The antibody fragment studied here covers a surface made of a long helix, the exposed edge of a neighbouring β-sheet, and a few nearby loops and short helical stretches. Small alanine and glycine residues make up much of this surface, with charged and larger nonpolar side chains scattered among them. It belongs to a HicB-like antitoxin domain-containing protein from Rhodospirillales.

Target sequence: MNASAYPVIVRPLPPEQGVGYVAEVPDLPGCTAGGATPADASTAALDAIAAWIENARRTGEPVPPPSERLREVTQ

Starting antibody Fv: VH: EVQLQQSGAELVKPGASVKLSCTASGFTSDDFFLHWVKQRPEQGLEWIGRILFETGKEKYDPKFQGKATITADTSSNAAYLQLSSLTSEDTAVYFCARLSVFTTYWGQGTLVTVSS VL: DIVLTQSPASLAVSLGQRATISCRASESLPLVTIFYLHWYQQKPGQPPKLLIYRGSELDSGIPTRFSGSGSRTDFTLTINPVEADDVATYYCQQGLFLPLAFGGGTKLEIK

The two are predicted to dock like this:
Amino acid sequence: MNASAYPVIVRPLPPEQGVGYVAEVPDLPGCTAGGATPADASTAALDAIAAWIENARRTGEPVPPPSERLREVTQ
Amino acid sequence: EVQLQQSGAELVKPGASVKLSCTASGFTSDDFFLHWVKQRPEQGLEWIGRILFETGKEKYDPKFQGKATITADTSSNAAYLQLSSLTSEDTAVYFCARLSVFTTYWGQGTLVTVSS
Amino acid sequence: DIVLTQSPASLAVSLGQRATISCRASESLPLVTIFYLHWYQQKPGQPPKLLIYRGSELDSGIPTRFSGSGSRTDFTLTINPVEADDVATYYCQQGLFLPLAFGGGTKLEIK
Repeated sequence: MNASAYPVIVRPLPPEQGVGYVAEVPDLPGCTAGGATPADASTAALDAIAAWIENARRTGEPVPPPSERLREVTQ
Repeated sequence: EVQLQQSGAELVKPGASVKLSCTASGFTSDDFFLHWVKQRPEQGLEWIGRILFETGKEKYDPKFQGKATITADTSSNAAYLQLSSLTSEDTAVYFCARLSVFTTYWGQGTLVTVSS
Repeated sequence: DIVLTQSPASLAVSLGQRATISCRASESLPLVTIFYLHWYQQKPGQPPKLLIYRGSELDSGIPTRFSGSGSRTDFTLTINPVEADDVATYYCQQGLFLPLAFGGGTKLEIK
């Protein structure tokens, strides 16, 4: 399982919440990370994805696959 | 099972350098941060820095710039903390740790004693 | 840099009573960063042991008498009821913004 295969959305924090960036992983519920720069947030997301997957396996939860185009889903 | 096993205690002289090791086992990916944390006797925890295991990319607390060097060797599943120009202020237990959003894993700690 | 200030530095509590430990951040922490707010218990000669992750989630095997709460600048660890095994030092930690920060610690004793 490669953490870099998961799409990551990085965005700035709202102004009222201070300076920094948040990274969210749409395919993994509750998987978030952050950092002072977009690059830091992206790097932290790799660690968060790995930790999310480790925790899911430890608790017996299914691991959602990384999103790809859904061109085959209806088959 | 996930484990972090650290090298044994060190007794070193002021001005020397020391290299501590931390071997990771039971992890399924190299896409994780391994952190180093210092704890002086009867004092609190101080974050030294971290390394992204797969790429070797490191970040440090500015107060440890020039004191600490963190490296990783994915072929041996080990990370290292090198401390240079040792003084009595470096006498501490040094922990390696995985500090994830969902859980943490800590090594047992390595005592470094700097004594003349 | 984010500084975490714990209070009190030491606390003596009777068995069966409530202990409350405070952790105050020097800057307001966004809700998403609370996901990296952790509480640890540490006994002499041992590494820190995770109690609470993500501000309020119990780690596996931790009794429900431990609880975490708070947001923004003010975070609390509550132990209720306090038992003899709870004699330890407790640390809060923020794990999102570098450099990572630990609180200064709160030493819990039984009176």

All structures here are computed, and every effect on binding comes from a calculated assessment of the interface rather than from an experiment. Numbering runs sequentially along each chain and follows no antibody scheme. Binder residues are marked heavy or light, and residues with neither label belong to the target. Each round edits the current lead, which at first is the starting design.

## Round 1: heavy F33I and light F97M

With heavy F33I and light F97M together, the design is far less likely to bind, by the model. In the starting design, heavy Phe33 of CDR-H1 lies against Thr43, Ala44 and Asp47 on the target's long helix, and its backbone hydrogen-bonds to Asp47. Light Phe97 of CDR-L3 covers Gly35 in the sheet.

The variant has no reliable modelled position on the target, so its new contacts cannot be described. Flat rings fit well over small residues, and branched isoleucine or flexible methionine may be a poor substitute, although the two effects cannot be separated. The starting design stays.

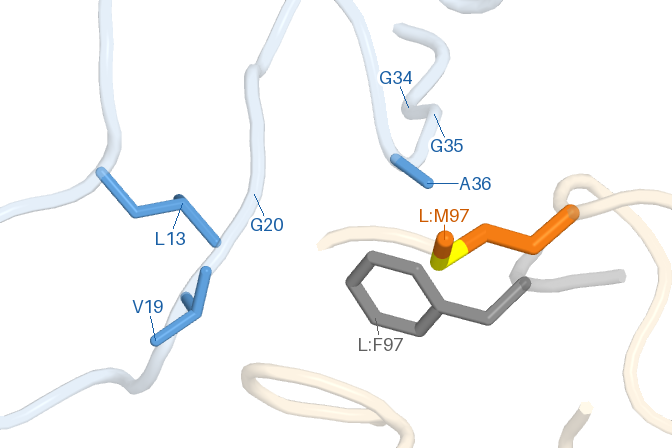
Light F97M is shown with the old side chain in gray, the new one in orange, and target residues including Leu13, Gly34 and Gly35 in blue. In every panel, a dashed line is a polar contact in that particular model; the text follows the consensus of the predictions, so the two can differ.

## Round 2: heavy F102I and light F35N

Heavy F102I paired with light F35N leaves the antibody much less likely to bind in the model. Heavy Phe102, in CDR-H3, ordinarily nestles against Ala51 and Trp52 of the helix, while light Phe35, in CDR-L1, rests on Thr32 of the sheet. After the edits, the prediction settles on no dependable arrangement.

Isoleucine is nonpolar but lacks a ring's broad face, and asparagine is both smaller and polar. Either loss could be responsible, and neither edit is kept.

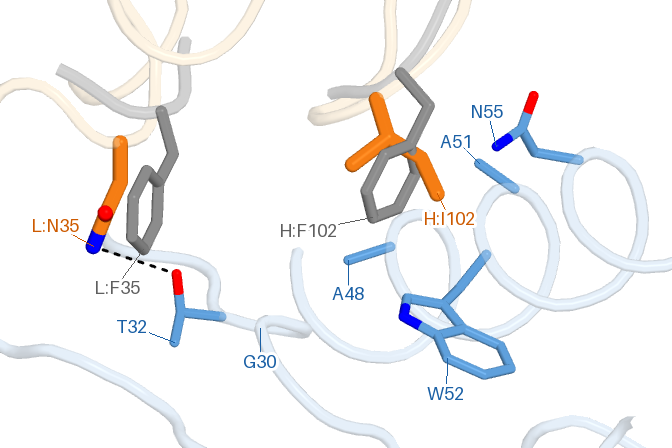
Heavy F102I and light F35N are shown near target residues including Thr32, Ala51 and Trp52.

## Round 3: heavy F33W

The single edit heavy F33W makes binding far less likely, according to the model. The fit of heavy Phe33 against Thr43, Ala44 and Asp47 gives way to a complex that cannot be placed with confidence. Because nothing else changes, the result belongs to this position, and it shows that an aromatic side chain is not sufficient. The site probably suits phenylalanine's particular size and shape. The current lead is unchanged.

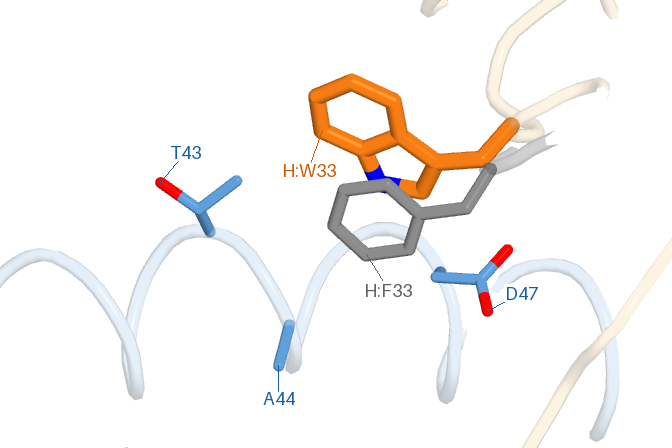
Heavy F33W is shown beside target residues Thr43, Ala44 and Asp47.

## Round 4: light L96F

Light L96F gives a design that the model finds more likely to bind. Light Leu96, in CDR-L3, contacts Gly34. Phenylalanine keeps that contact and also reaches Leu13, while the adjacent light Phe97 loses its hold on Gly35.

Glycine leaves the strand's backbone exposed, and in this setting the larger nonpolar group may help by bridging from that flat patch to the target's leucine. The variant becomes the current lead.

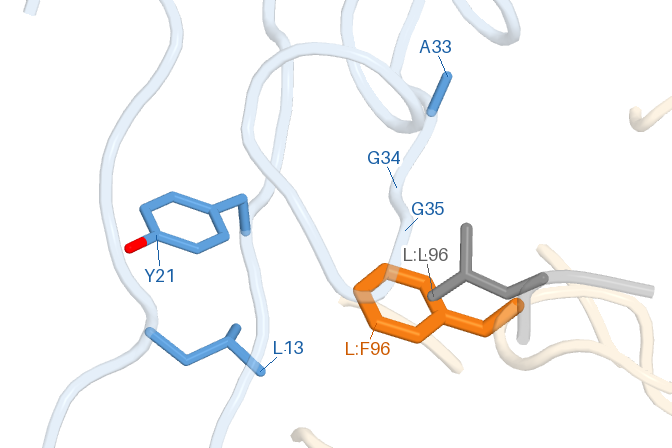
Light L96F is shown with target residues including Leu13, Ala33, Gly34 and Gly35.

## Round 5: heavy V101Q and light V32I

Adding heavy V101Q and light V32I makes the design more likely to bind, by the model. Heavy Val101 of CDR-H3 only grazes Thr32 and Ala48, whereas glutamine hydrogen-bonds to the backbone of Thr32. Light Val32 of CDR-L1 has no consistent partner in the current lead, but the longer isoleucine leans on Thr32. Elsewhere, light Phe96 gains contact with Ala33, and light Tyr36 loses a hydrogen bond to the Gly34 backbone.

A strand edge offers unpaired backbone groups, which glutamine's amide is well suited to meet. That bond, the added nonpolar contact or both may explain the gain. Both edits are carried forward.

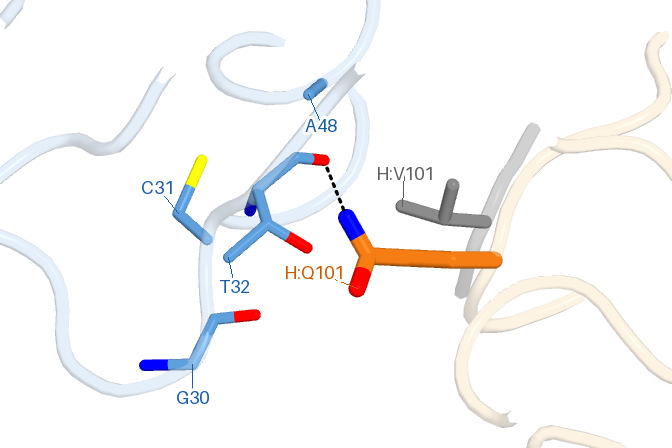
Heavy V101Q is shown near target residues Gly30, Cys31, Thr32 and Ala48.

## Round 6: heavy K59P and light P30K

The model rates the combination of heavy K59P and light P30K as less likely to bind. Heavy Lys59, in CDR-H2, forms a salt bridge with Asp40, and proline offers nothing in its place. Light Pro30, in CDR-L1, sits against Leu13 and Gln17, while the replacement lysine merely brushes Gln17.

Light Ile32, Phe35 and Phe96 also lose contacts along the strand, though new ones appear, including heavy Thr103 with Asn55. Losing a charge pair and a compact nonpolar contact plausibly outweighs those gains. Both edits are discarded.

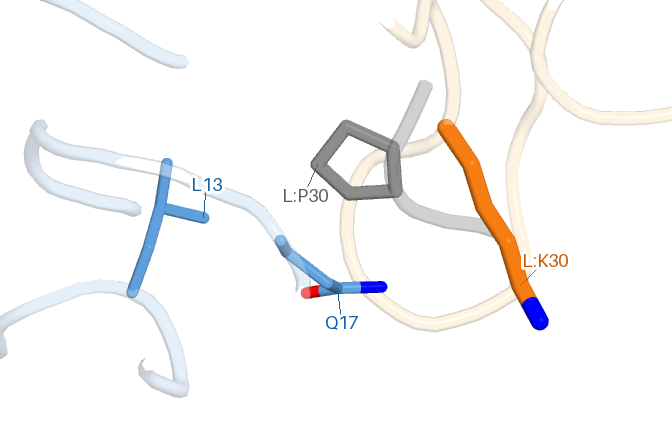
Light P30K is shown beside target residues Leu13 and Gln17.

## Round 7: heavy R98E and light Y53K

After heavy R98E and light Y53K, the model considers binding much less likely. Heavy Arg98, in CDR-H3, forms salt bridges with Asp47 and Glu54 on the helix. Light Tyr53 is a framework residue without a regular target contact. The edited antibody has no trustworthy docked structure.

Placing glutamate between acidic residues should turn attraction into repulsion. This is the likelier explanation, but the framework edit could also contribute. The current lead stands.

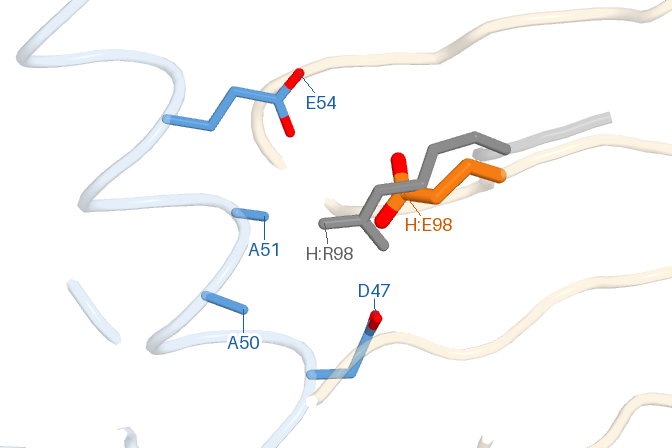
Heavy R98E is shown with target residues Asp47, Ala50, Ala51 and Glu54.

## Round 8: heavy D31R and light F97Y

Heavy D31R with light F97Y is far less likely to bind, as the model sees it. Heavy Asp31, in CDR-H1, fits against Ala3, whereas arginine skims Ala3, Ser4, Leu46, Asp47 and Ala50 without settling on them. Light Phe97 contacts Leu13 in the current lead, and tyrosine instead hydrogen-bonds to the backbone of Val19.

Light Ile32 shifts from Thr32 to Val22, and heavy Ser29 meets Ala50, but light Phe35 and Phe96 lose Thr32 and Ala33, respectively. A looser fit along the strand may be part of the cost, and the new hydrogen bond does not rescue the design. Neither edit survives.

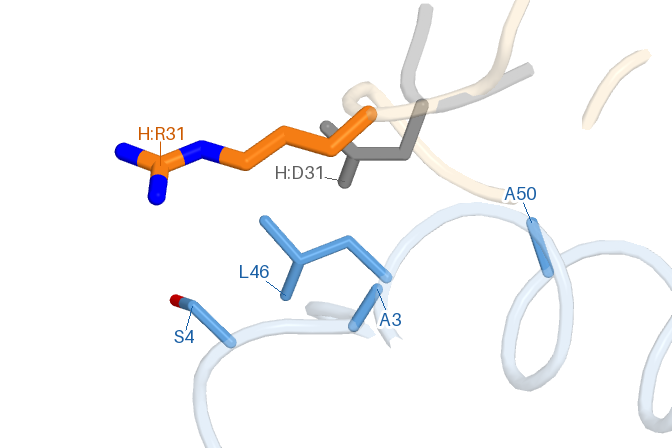
Heavy D31R is shown near target residues Ala3, Ser4, Leu46 and Ala50.

## Round 9: heavy F33P and light R54E

Binding becomes far less likely in the model when heavy F33P is combined with light R54E. Light Arg54, in CDR-L2, has only a glancing contact with Gly30, while heavy Phe33 provides both its ring and its backbone bond to the helix. No convincing complex emerges for the variant.

Proline removes the aromatic ring and the backbone NH, and it constrains the loop. The result agrees with the earlier sensitivity of heavy position 33, although the charge reversal is not tested alone. The current lead is retained.

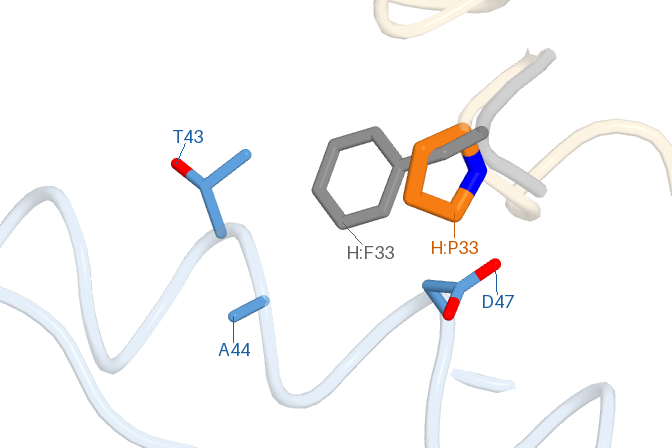
Heavy F33P is shown near target residues Thr43, Ala44 and Asp47, with the variant laid onto the earlier design's pose.

## Round 10: light Y53F and F96Y

Light Y53F and light F96Y yield a design that is less likely to bind, by the model. Neither residue at light position 53 engages the target consistently, and light Tyr96 covers Ala33 and Gly34 just as phenylalanine does.

The differences lie nearby. Light Phe35 loses Thr32 and light Tyr36 loses its hydrogen bond to that residue's backbone, while the backbone of light Leu31 gains a bond to Gln17. Removing one hydroxyl and adding another may disturb the fit at the strand edge, but the edited residues' own contacts do not explain the decline. The pair is dropped.

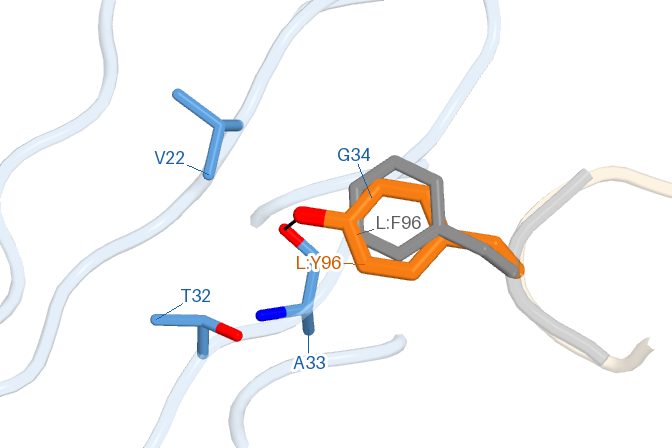
Light F96Y is shown with target residues Val22, Thr32, Ala33 and Gly34.

## Round 11: heavy L99F and light F96L

Heavy L99F, together with light F96L, makes the antibody more likely to bind in the model. Heavy Leu99 of CDR-H3 has no lasting target contact, and phenylalanine only just reaches Asp47. Light position 96 returns to its original leucine, which still covers Ala33 and Gly34.

Around them, heavy Gln101 gains a hydrogen bond to the Gly30 backbone, and light Leu31 both rests against Gln17 and bonds to it through its own backbone. Heavy Thr28 loses a hydrogen bond to Arg57. The benefit may come from a resettling of the loops and cannot be assigned to either edit. Evidently the ring that helps in round 4 is dispensable in this setting. This variant is now the current lead.

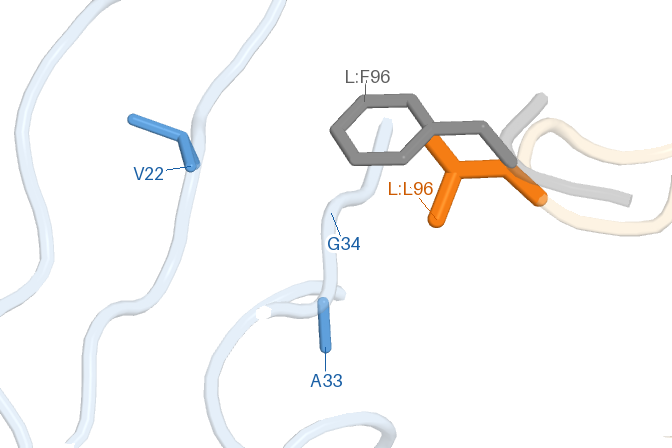
Light F96L is shown beside target residues Val22, Ala33 and Gly34.

## Round 12: heavy F102N

On its own, heavy F102N leaves the design far less likely to bind, by the model. Heavy Phe102 lies against Ala51, Trp52 and Asn55 in the current lead, and with asparagine the complex can no longer be modelled reliably.

A small polar amide presumably cannot replace the broad nonpolar face next to the target's tryptophan. The isoleucine variant of round 2 also fits a need for that ring, though it carries another edit. Phenylalanine stays.

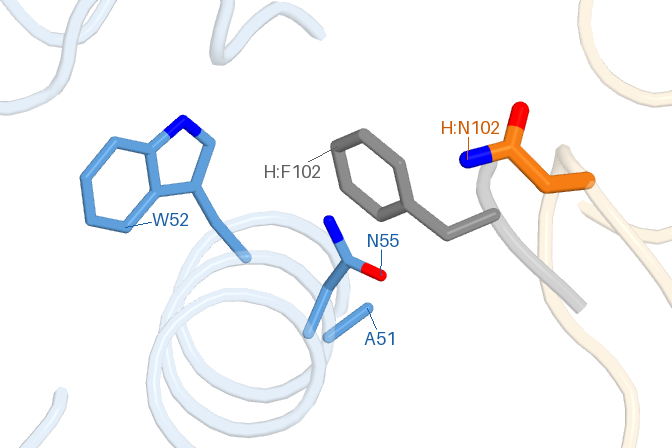
Heavy F102N is shown near target residues Ala51, Trp52 and Asn55.

## Round 13: heavy D31Y and light L98P

The model judges heavy D31Y plus light L98P less likely to bind. Heavy Tyr31 meets Ala3 and Leu46, as the aspartate does. Light Leu98, in CDR-L3, has no stable contact, and proline comes only fleetingly near Gly34.

Heavy Ser29, Leu52 and Lys57 gain contacts along the helix, but light Leu31 loses its hold on Gln17, including the hydrogen bond. Proline may reshape CDR-L3 and unsettle the neighbouring loop, though this pairing cannot establish that. The edits are set aside.

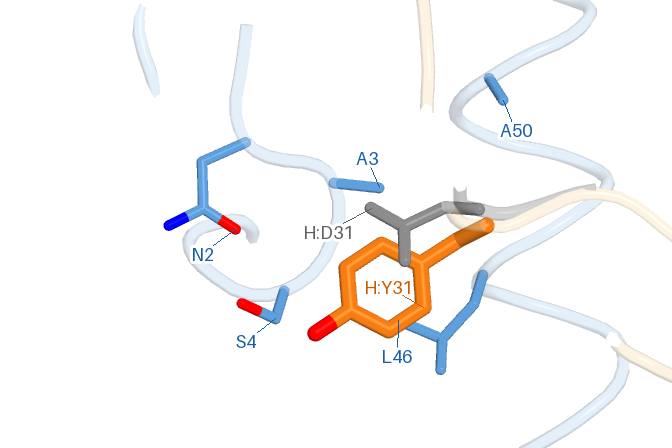
Heavy D31Y is shown among target residues including Ala3, Leu46 and Ala50.

## Round 14: heavy F27Y and E58T

With heavy F27Y and heavy E58T, the design is about as likely to bind as the current lead, by the model. Heavy position 27, in CDR-H1, grazes Glu54 with either ring, and heavy position 58, in CDR-H2, makes no steady contact before or after.

Such peripheral positions plausibly tolerate change. The salt bridge from heavy Arg98 to Asp47 disappears without an evident penalty, a reminder that one modelled contact need not decide an outcome. The current lead remains.

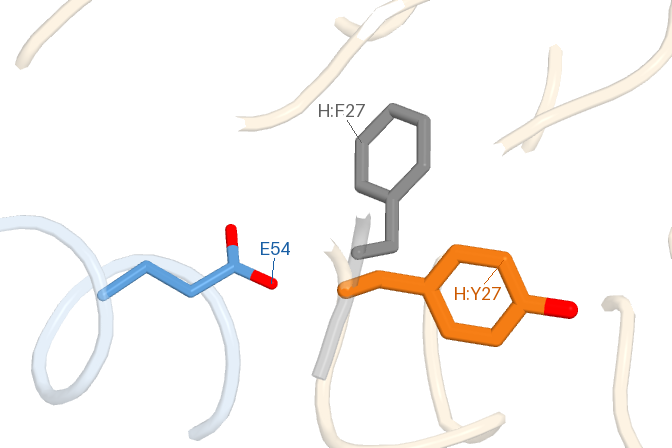
Heavy F27Y is shown beside target residue Glu54.

## Round 15: heavy D31Y and light L31D

Heavy D31Y combined with light L31D leaves the modelled likelihood of binding essentially unchanged. Heavy Tyr31 again contacts Ala3 and Leu46. Light Asp31, in CDR-L1, preserves the leucine's contact and backbone bond with Gln17 and adds a further hydrogen bond to it.

That bond may merely repay the cost of taking a charged group out of water. Comparison with round 13 points toward light L98P as the problem there, unless light L31D is offsetting a penalty from the tyrosine here. Neither edit is adopted.

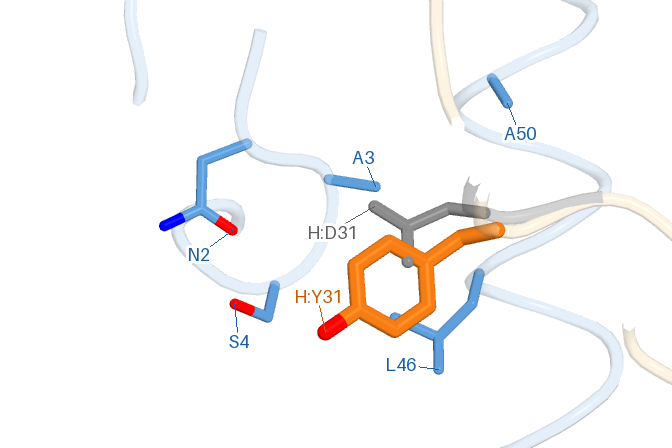
Heavy D31Y is shown with target residues Asn2, Ala3, Ser4, Leu46 and Ala50.

## The resulting design

The best design overall is the one from round 11, which differs from the start by heavy L99F, heavy V101Q and light V32I. By the model, it is far more likely to bind than the starting antibody, and its interface is predicted with confidence.

Final antibody Fv: VH: EVQLQQSGAELVKPGASVKLSCTASGFTSDDFFLHWVKQRPEQGLEWIGRILFETGKEKYDPKFQGKATITADTSSNAAYLQLSSLTSEDTAVYFCARFSQFTTYWGQGTLVTVSS VL: DIVLTQSPASLAVSLGQRATISCRASESLPLITIFYLHWYQQKPGQPPKLLIYRGSELDSGIPTRFSGSGSRTDFTLTINPVEADDVATYYCQQGLFLPLAFGGGTKLEIK

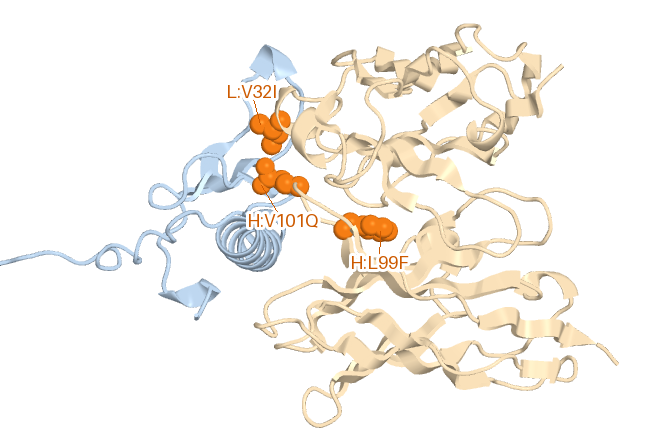
The whole final complex is shown with the target in pale blue, the binder in pale orange, and the side chains that differ from the start as orange spheres.

## What this target wants

Along the helix, the predictions favor phenylalanine at heavy position 33, over Thr43, Ala44 and Asp47, and at heavy position 102, against Ala51, Trp52 and Asn55. These have the firmest support, since a single edit at either sharply lowers predicted binding. Paired edits also suggest keeping positive side chains opposite the helix's acids, with heavy Arg98 facing Asp47 and Glu54 and heavy Lys59 facing Asp40.

At the sheet, the favored design meets exposed backbone with hydrogen-bonding groups: heavy Gln101 reaches Gly30 and Thr32, and light Tyr36 reaches Thr32. Nonpolar side chains cover the surroundings, with leucine or phenylalanine at light position 96 over Ala33 and Gly34, light Phe97 on Gly35, light Ile32 on Val22, and light Pro30 against Leu13 and Gln17. The backbone of light position 31 bonds to Gln17 with either leucine or aspartate in place.

The predictions argue against resizing or replacing the heavy-chain rings at positions 33 and 102 and, less directly, against putting an acid opposite the acidic helix. Prolines and hydroxyls introduced into the contact loops deserve caution, although they appear only in paired edits. An added contact is favored only when the surrounding fit to helix and sheet holds up.